# Design review: a minibinder against a bacterial antitoxin

The target is a bacterial antitoxin.

Target sequence: MIAANYSTVRENFKEYCDRANNDVETIFVTRKSGGNVVILSEAEYNNMIENLYIRSNKANYDRLTKSIERLNQGKGIKKELMND

Starting binder: SSVTLGNYTARQSADGDFIEVLNKKGKILLRIPVPPSQRPVRRYIIPDKGEPIALIRLGPDAEPDKPRYVFLKPLPNGDVEVFVVTPEDEEELQ

In silico complex, binder last:
Amino acid sequence: MIAANYSTVRENFKEYCDRANNDVETIFVTRKSGGNVVILSEAEYNNMIENLYIRSNKANYDRLTKSIERLNQGKGIKKELMND
Amino acid sequence: SSVTLGNYTARQSADGDFIEVLNKKGKILLRIPVPPSQRPVRRYIIPDKGEPIALIRLGPDAEPDKPRYVFLKPLPNGDVEVFVVTPEDEEELQ
Repeated sequence: MIAANYSTVRENFKEYCDRANNDVETIFVTRKSGGNVVILSEAEYNNMIENLYIRSNKANYDRLTKSIERLNQGKGIKKELMND
Repeated sequence: SSVTLGNYTARQSADGDFIEVLNKKGKILLRIPVPPSQRPVRRYIIPDKGEPIALIRLGPDAEPDKPRYVFLKPLPNGDVEVFVVTPEDEEELQ
């Protein structure tokens, strides 16, 4: 997470887009008026939405949690990656 | 759309029939079939204490079906392990 003022972000917009995408950085843009904004990648936004969605249905979340427990107990079926 | 963890990417194939795991050069190293009954496909990066896990959920969101999960678990050195986790019966999802 980083914070930068509006003028700095405006002047360096490509850099902040690249940081959001390449470094998975959340950028808080401070403004003197009109409210602050947040810049994050589309991929990170979609990931946040999906994580909220899966937590909103208790049955789905409980099954996910159980599946993670099963994975950590060694009960998953491992798939071998092909060598180059 | 895809999910990336370390040097690997998991995506659904263009025809929708597979989950593909690719290296950085774009070579497909694994294909996992996605039958029509296991759609839609959703992708997550799950924050975990110490290490993130990429997750691909196969199956409808609504009950009562038991979804199948494809996990990409990071290893030291940037490699990943890929696991398929099913409800208690592995053959149920064949």

All structures and outcomes here come from computation, and none has been measured by experiment.

## The binder's sheet and adjoining loops

Mutant 1, F71E/E88L, should come out behind the baseline, which for now is the starting design. Binder Phe71 lies against target Ser67, Ile68 and Leu71, while binder Glu88 only grazes target Arg70. The mutant cannot be placed reliably, plausibly because glutamate brings a charge into a largely nonpolar patch.

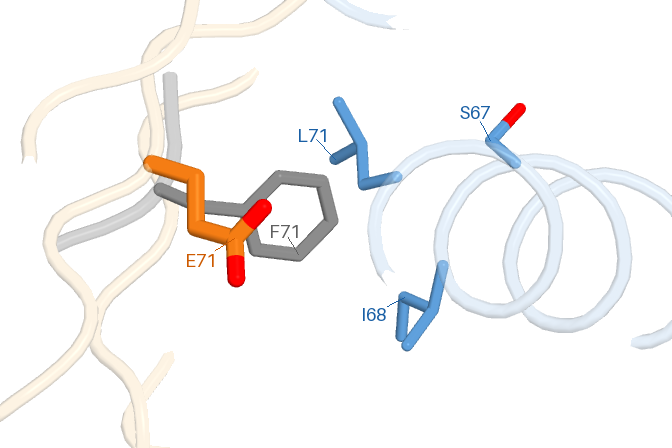
F71E beside target Ser67, Ile68 and Leu71, with the old side chain gray, the new one orange and target residues blue. Each close-up shows one of several predicted models, with close polar atoms joined by dashes; the description keeps to bonds found in a majority of the models.

With V82Y/V85H, mutant 2, the binder's predicted hold loosens. Binder Val82 pairs backbone to backbone with target Lys79, and binder Val85 rests on target Ser67 and Leu71. No dependable complex emerges. Valine is compact and suits a strand, so the larger rings may fit poorly.

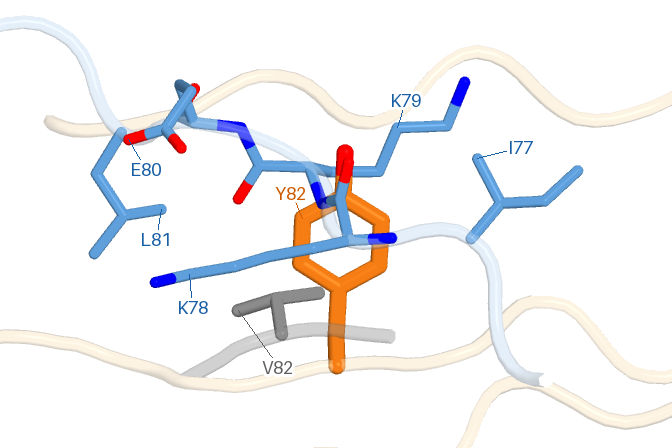
V82Y laid onto the baseline pose, beside target residues Ile77 to Leu81.

Predicted binding drops for mutant 3, V82Y/V84L. In the baseline, both binder valines touch target Lys79, and binder Val84 shares a backbone hydrogen bond with target Ile77. The mutant's position is uncertain. Extra bulk may disturb this pairing, though neither edit is tested alone.

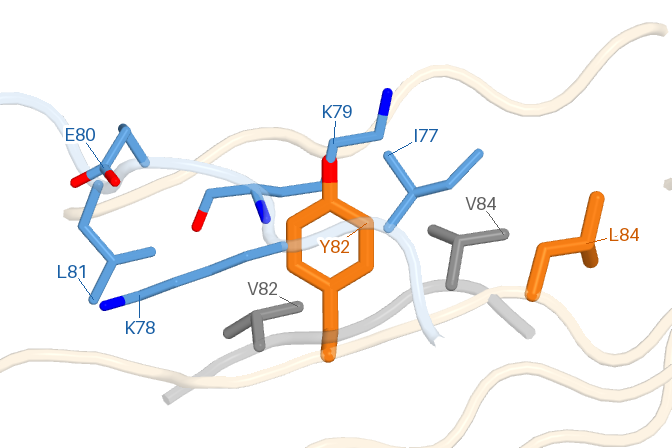
V82Y/V84L superimposed on the baseline pose, along target residues Ile77 to Leu81.

Applied to the baseline, K27M/V82F, mutant 4, is expected to disfavor binding. Methionine cannot supply the hydrogen bond that binder Lys27 gives the backbone of target Asn83. There is no trustworthy structure to inspect, but another setback with a ring at binder position 82 casts suspicion on bulk there.

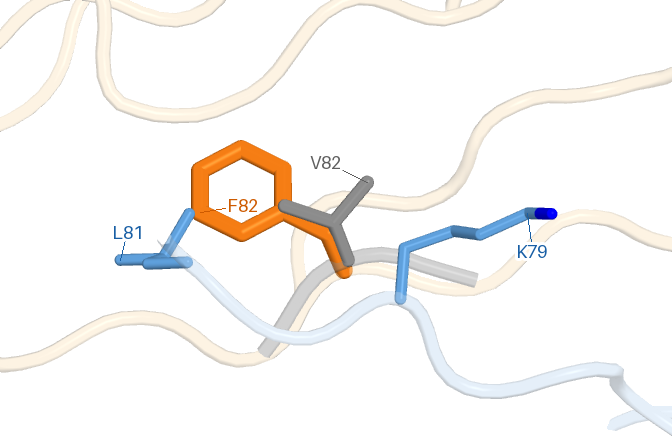
V82F next to target Lys79 and Leu81.

In mutant 5, R42Y/D61T, the modelled hold is weaker. Binder Arg42 forms a salt bridge with target Glu50, while binder Asp61 meets target Tyr53 and Asn60. The new contacts are unresolved, but neutral tyrosine cannot keep that charge pair, which may contribute.

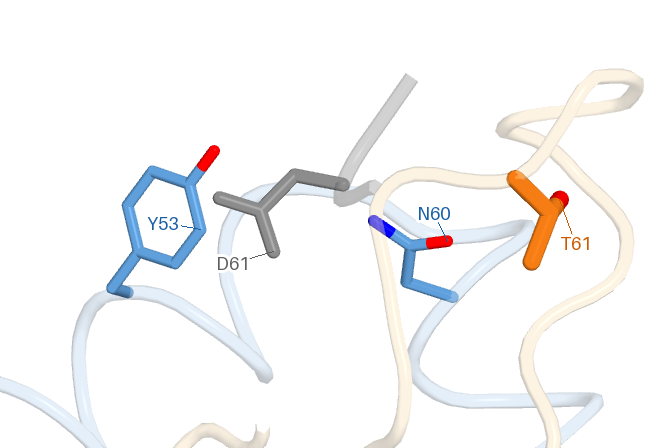
D61T laid onto the baseline pose, near target Tyr53 and Asn60.

Mutant 6, Y44F/T86P, appears beneficial to predicted binding. Without its hydroxyl, binder residue 44 stays on target Glu50 but leaves Ile54 in this model. Binder Pro86 keeps threonine's backbone hydrogen bond to target Arg70 and adds packing against Ile77, while binder Glu91 gains a salt bridge to that arginine. Proline may steady the loop leading into the binder's helix, although the edits cannot be separated. Both enter the baseline.

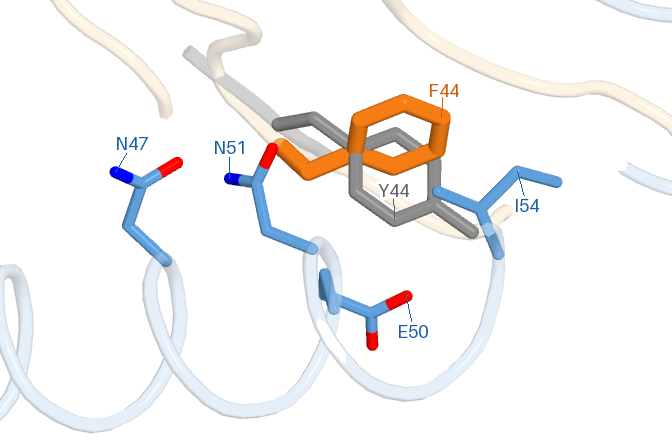
Y44F among target Asn47, Glu50, Asn51 and Ile54.

## The target helix around Leu64 and the tail beyond it

Mutant 7, I53L/L55V, should rank ahead of the baseline. Binder Ile53 has no steady partner, whereas Leu53 reaches target Ile68. The shorter binder Val55 still touches target Leu64, which binder Phe44 now joins. Together the edits seem to improve the fit between nonpolar surfaces, and both are carried forward.

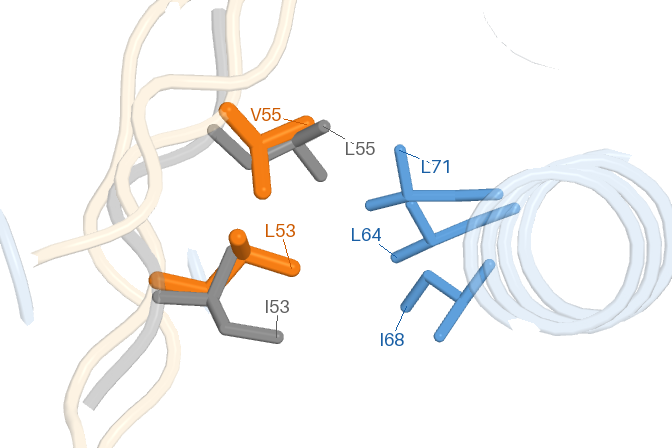
I53L/L55V facing target Leu64, Ile68 and Leu71.

With Y69Q/V82D, mutant 8, the computed hold loosens sharply. Binder Tyr69 covers target Arg63, Leu64 and Ser67 in the baseline, and the mutant finds no convincing placement. Glutamine offers less nonpolar surface, and aspartate, a poor strand former, may undermine the backbone pairing with target Lys79 despite its complementary charge.

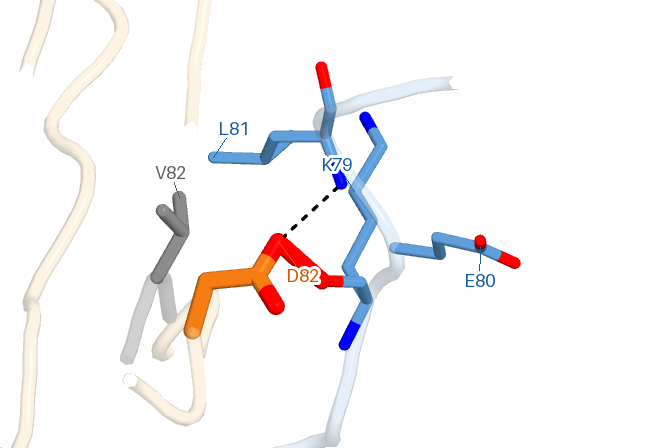
V82D beside target Lys79, Glu80 and Leu81.

Given L30M/Y69S, mutant 9, predicted binding falls. Binder Met30 keeps leucine's contacts with target Lys79 and Leu81 and adds Glu80, but binder Ser69 merely brushes target Ser67. The salt bridge to target Glu50 also passes from binder Arg42 to Arg43. Lost cover over target Leu64 is a likely cost.

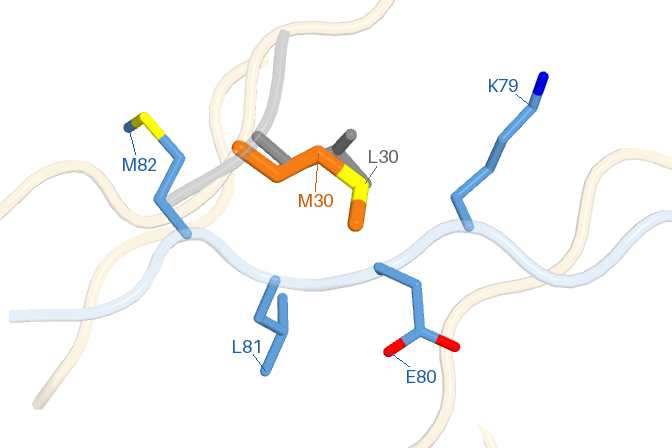
L30M alongside target Lys79, Glu80, Leu81 and Met82.

Mutant 10, A62K/Y69I, is computed to be binding-neutral and is not kept. Binder position 62 has no lasting contact before or after. Binder Ile69 gives up target Arg63 and a hydrogen bond to the Leu64 backbone, yet still packs against Leu64 and Ser67. That packing may be the main job of this position, although a new salt bridge between binder Glu88 and target Lys66 could be compensating.

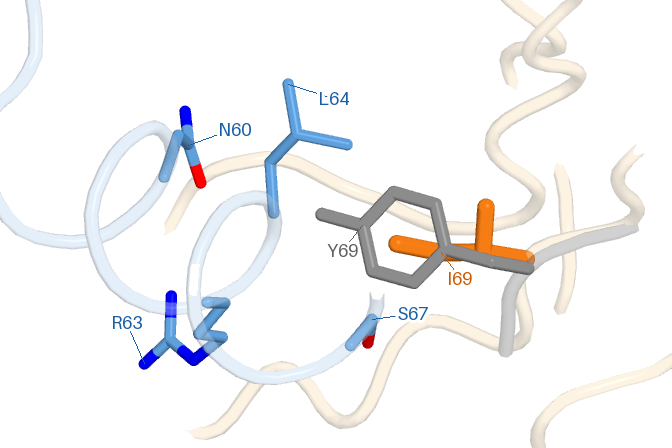
Y69I with target Asn60, Arg63, Leu64 and Ser67.

In mutant 11, F71R/V85I, the predicted hold is far weaker. Binder Phe71 sits among target Leu64, Ser67, Ile68 and Leu71, with binder Val85 on the same helix. No reliable arrangement is found for the mutant. Both charges at binder position 71 have now accompanied losses, suggesting a need for a nonpolar group, though each comes with a second edit.

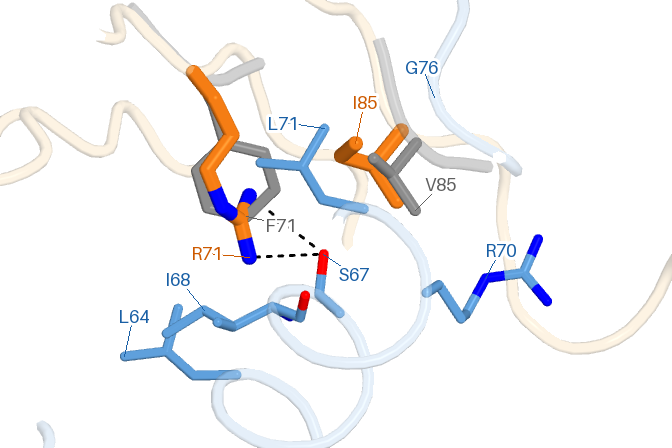
F71R/V85I against target Leu64, Ser67, Ile68, Arg70 and Leu71.

## The flanks, from target Glu50 to Arg63 and around Lys78

Mutant 12, F44Y/I46R, appears inconsequential for predicted binding, so the baseline stands. Binder Tyr44 keeps phenylalanine's contacts with target Ile54 and Leu64 and adds Glu50. Binder residue 46 only skims the target as either isoleucine or arginine. Restoring the hydroxyl at no apparent cost hints that T86P matters more in mutant 6, without proving it.

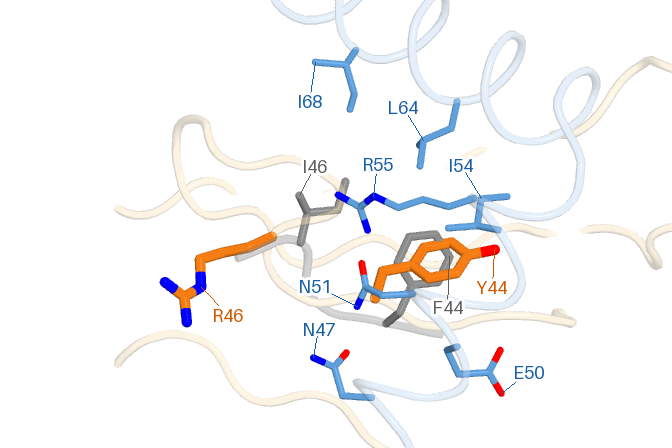
F44Y/I46R near target Glu50, Asn51, Ile54, Arg55 and Leu64.

Mutant 13, D61P/E63D, should finish level with the baseline and is not adopted. Binder Asp61 loses its hydrogen bond and packing with target Tyr53, and binder residue 63 leaves target Ala59. These loop contacts may be dispensable, or offset by new salt bridges from binder Asp65 and Glu88 to target Arg63 and Lys66, respectively.

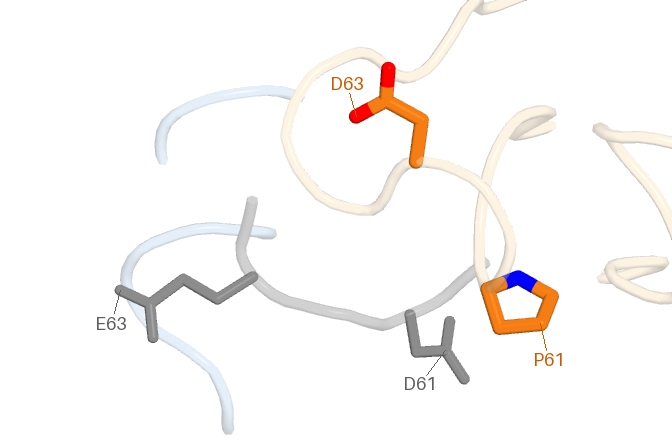
D61P/E63D with the old binder laid onto the new pose and no target residue near enough to draw.

With R42F/V84I, mutant 14, the modelled grip slackens. Binder Ile84 preserves valine's contacts with target Ile77 and Lys79. Binder Phe42, however, loses arginine's contacts with target Glu50 and Tyr53. Binder Phe44 also comes off target Ile54 and Leu64, and binder Val21 off target Leu81. Removing the arginine looks the likelier cause.

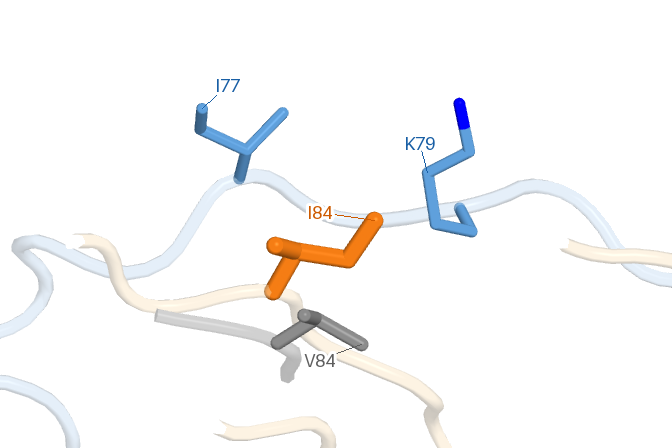
V84I beside target Ile77 and Lys79.

Expected binding drops steeply for mutant 15, D61L/F83D, whose placement is uncertain. In the baseline, binder Phe83 lies across target Leu71, Gly76 and Lys78. Since mutant 13 gives up the contact between binder Asp61 and target Tyr53 without penalty, a carboxylate beside target Leu71 is the more probable problem.

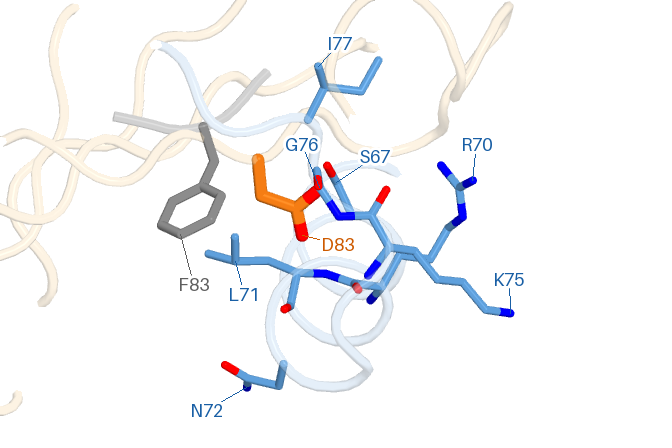
F83D laid onto the baseline pose, near target Arg70, Leu71, Gly76 and Ile77.

Applied to the baseline, P67Q/K73Q, mutant 16, is predicted to favor binding. Binder Pro67 simply rests on target Arg63. Glutamine keeps that contact, adds a backbone hydrogen bond to it, and hydrogen-bonds to target Asn60. Binder residue 73 eases away from target Leu71, while binder Arg42 gains a hydrogen bond to target Tyr53. Binder Arg57, Asp65 and Tyr69 lose hydrogen bonds, so the benefit may reflect a rearranged polar network. Both edits join the baseline.

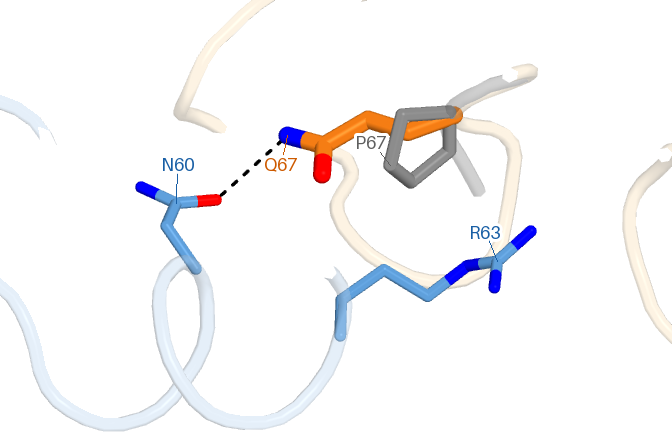
P67Q with target Asn60 and Arg63.

In mutant 17, I45M/F83N, the computed hold is unchanged, as is the baseline. Binder Met45 retains the backbone hydrogen bonds to target Asn47 and Asn51. Binder Asn83 still touches target Leu71 and Lys78, trades Gly76 for Ile77, and hydrogen-bonds to the Lys78 backbone. A ring therefore seems optional here, and charge may better explain mutant 15.

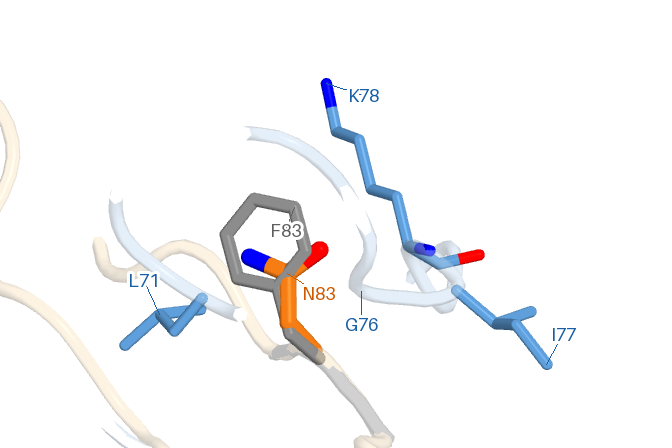
F83N among target Leu71, Gly76, Ile77 and Lys78.

Mutant 18, R42G/I46T, appears detrimental to predicted binding. Binder Thr46 replaces isoleucine's glancing contacts with backbone hydrogen bonds to target Asn47 and Asn51, but binder Gly42 has no steady partner. Although binder Arg43 takes over target Glu50 and Tyr53, binder Phe44 loses its packing. The strand seems to slip by one residue into a poorer fit.

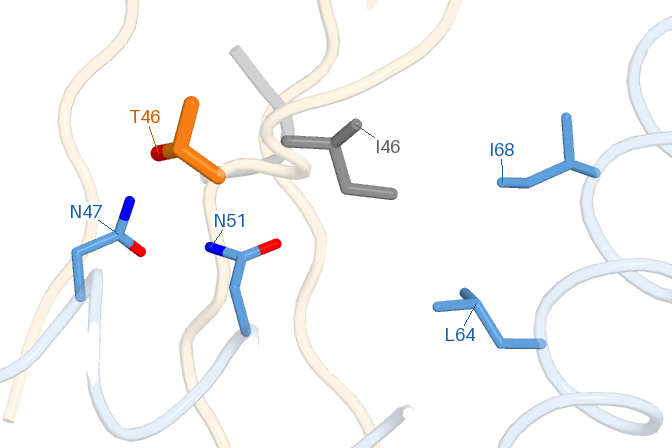
I46T near target Asn47, Asn51, Leu64 and Ile68.

## The interface as a whole

The best design is mutant 16, which carries Y44F/I53L/L55V/P67Q/K73Q/T86P. It has a confidently modelled interface and ranks far above the start in predicted binding.

Final binder: SSVTLGNYTARQSADGDFIEVLNKKGKILLRIPVPPSQRPVRRFIIPDKGEPLAVIRLGPDAEPDKQRYVFLQPLPNGDVEVFVVPPEDEEELQ

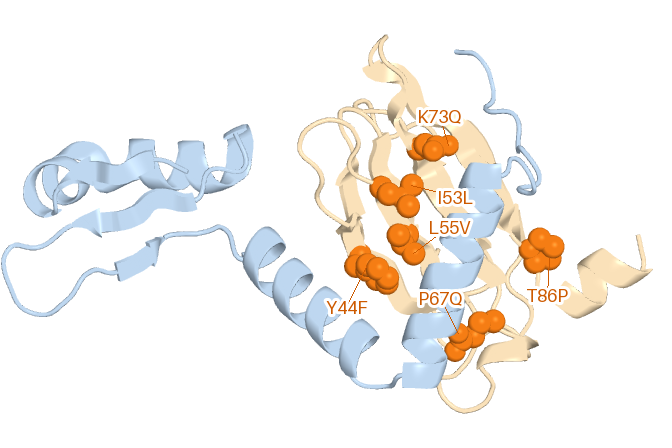
The final complex, with the target pale blue, the binder pale orange and side chains that differ from the start as orange spheres.

The predictions favor nonpolar cover over target Leu64, Ile68 and Leu71. On the binder, that means Phe71, Leu53 together with Val55, an aromatic ring at 44, and tyrosine or isoleucine at 69. Along the target's tail, they favor backbone pairing through binder Leu29, Val82 and Val84, with phenylalanine or neutral asparagine at 83.

Around this core, the preferred design keeps binder Arg42 on target Glu50, binder Gln67 on target Asn60 and Arg63, and binder Pro86 and Glu91 near target Ile77 and Arg70, respectively.

The predictions argue against charge at binder position 71, aspartate at 82 or 83, rings at 82, serine or glutamine at 69, and replacing Arg42. Because every mutant carries two edits, each of these single-position preferences remains an inference.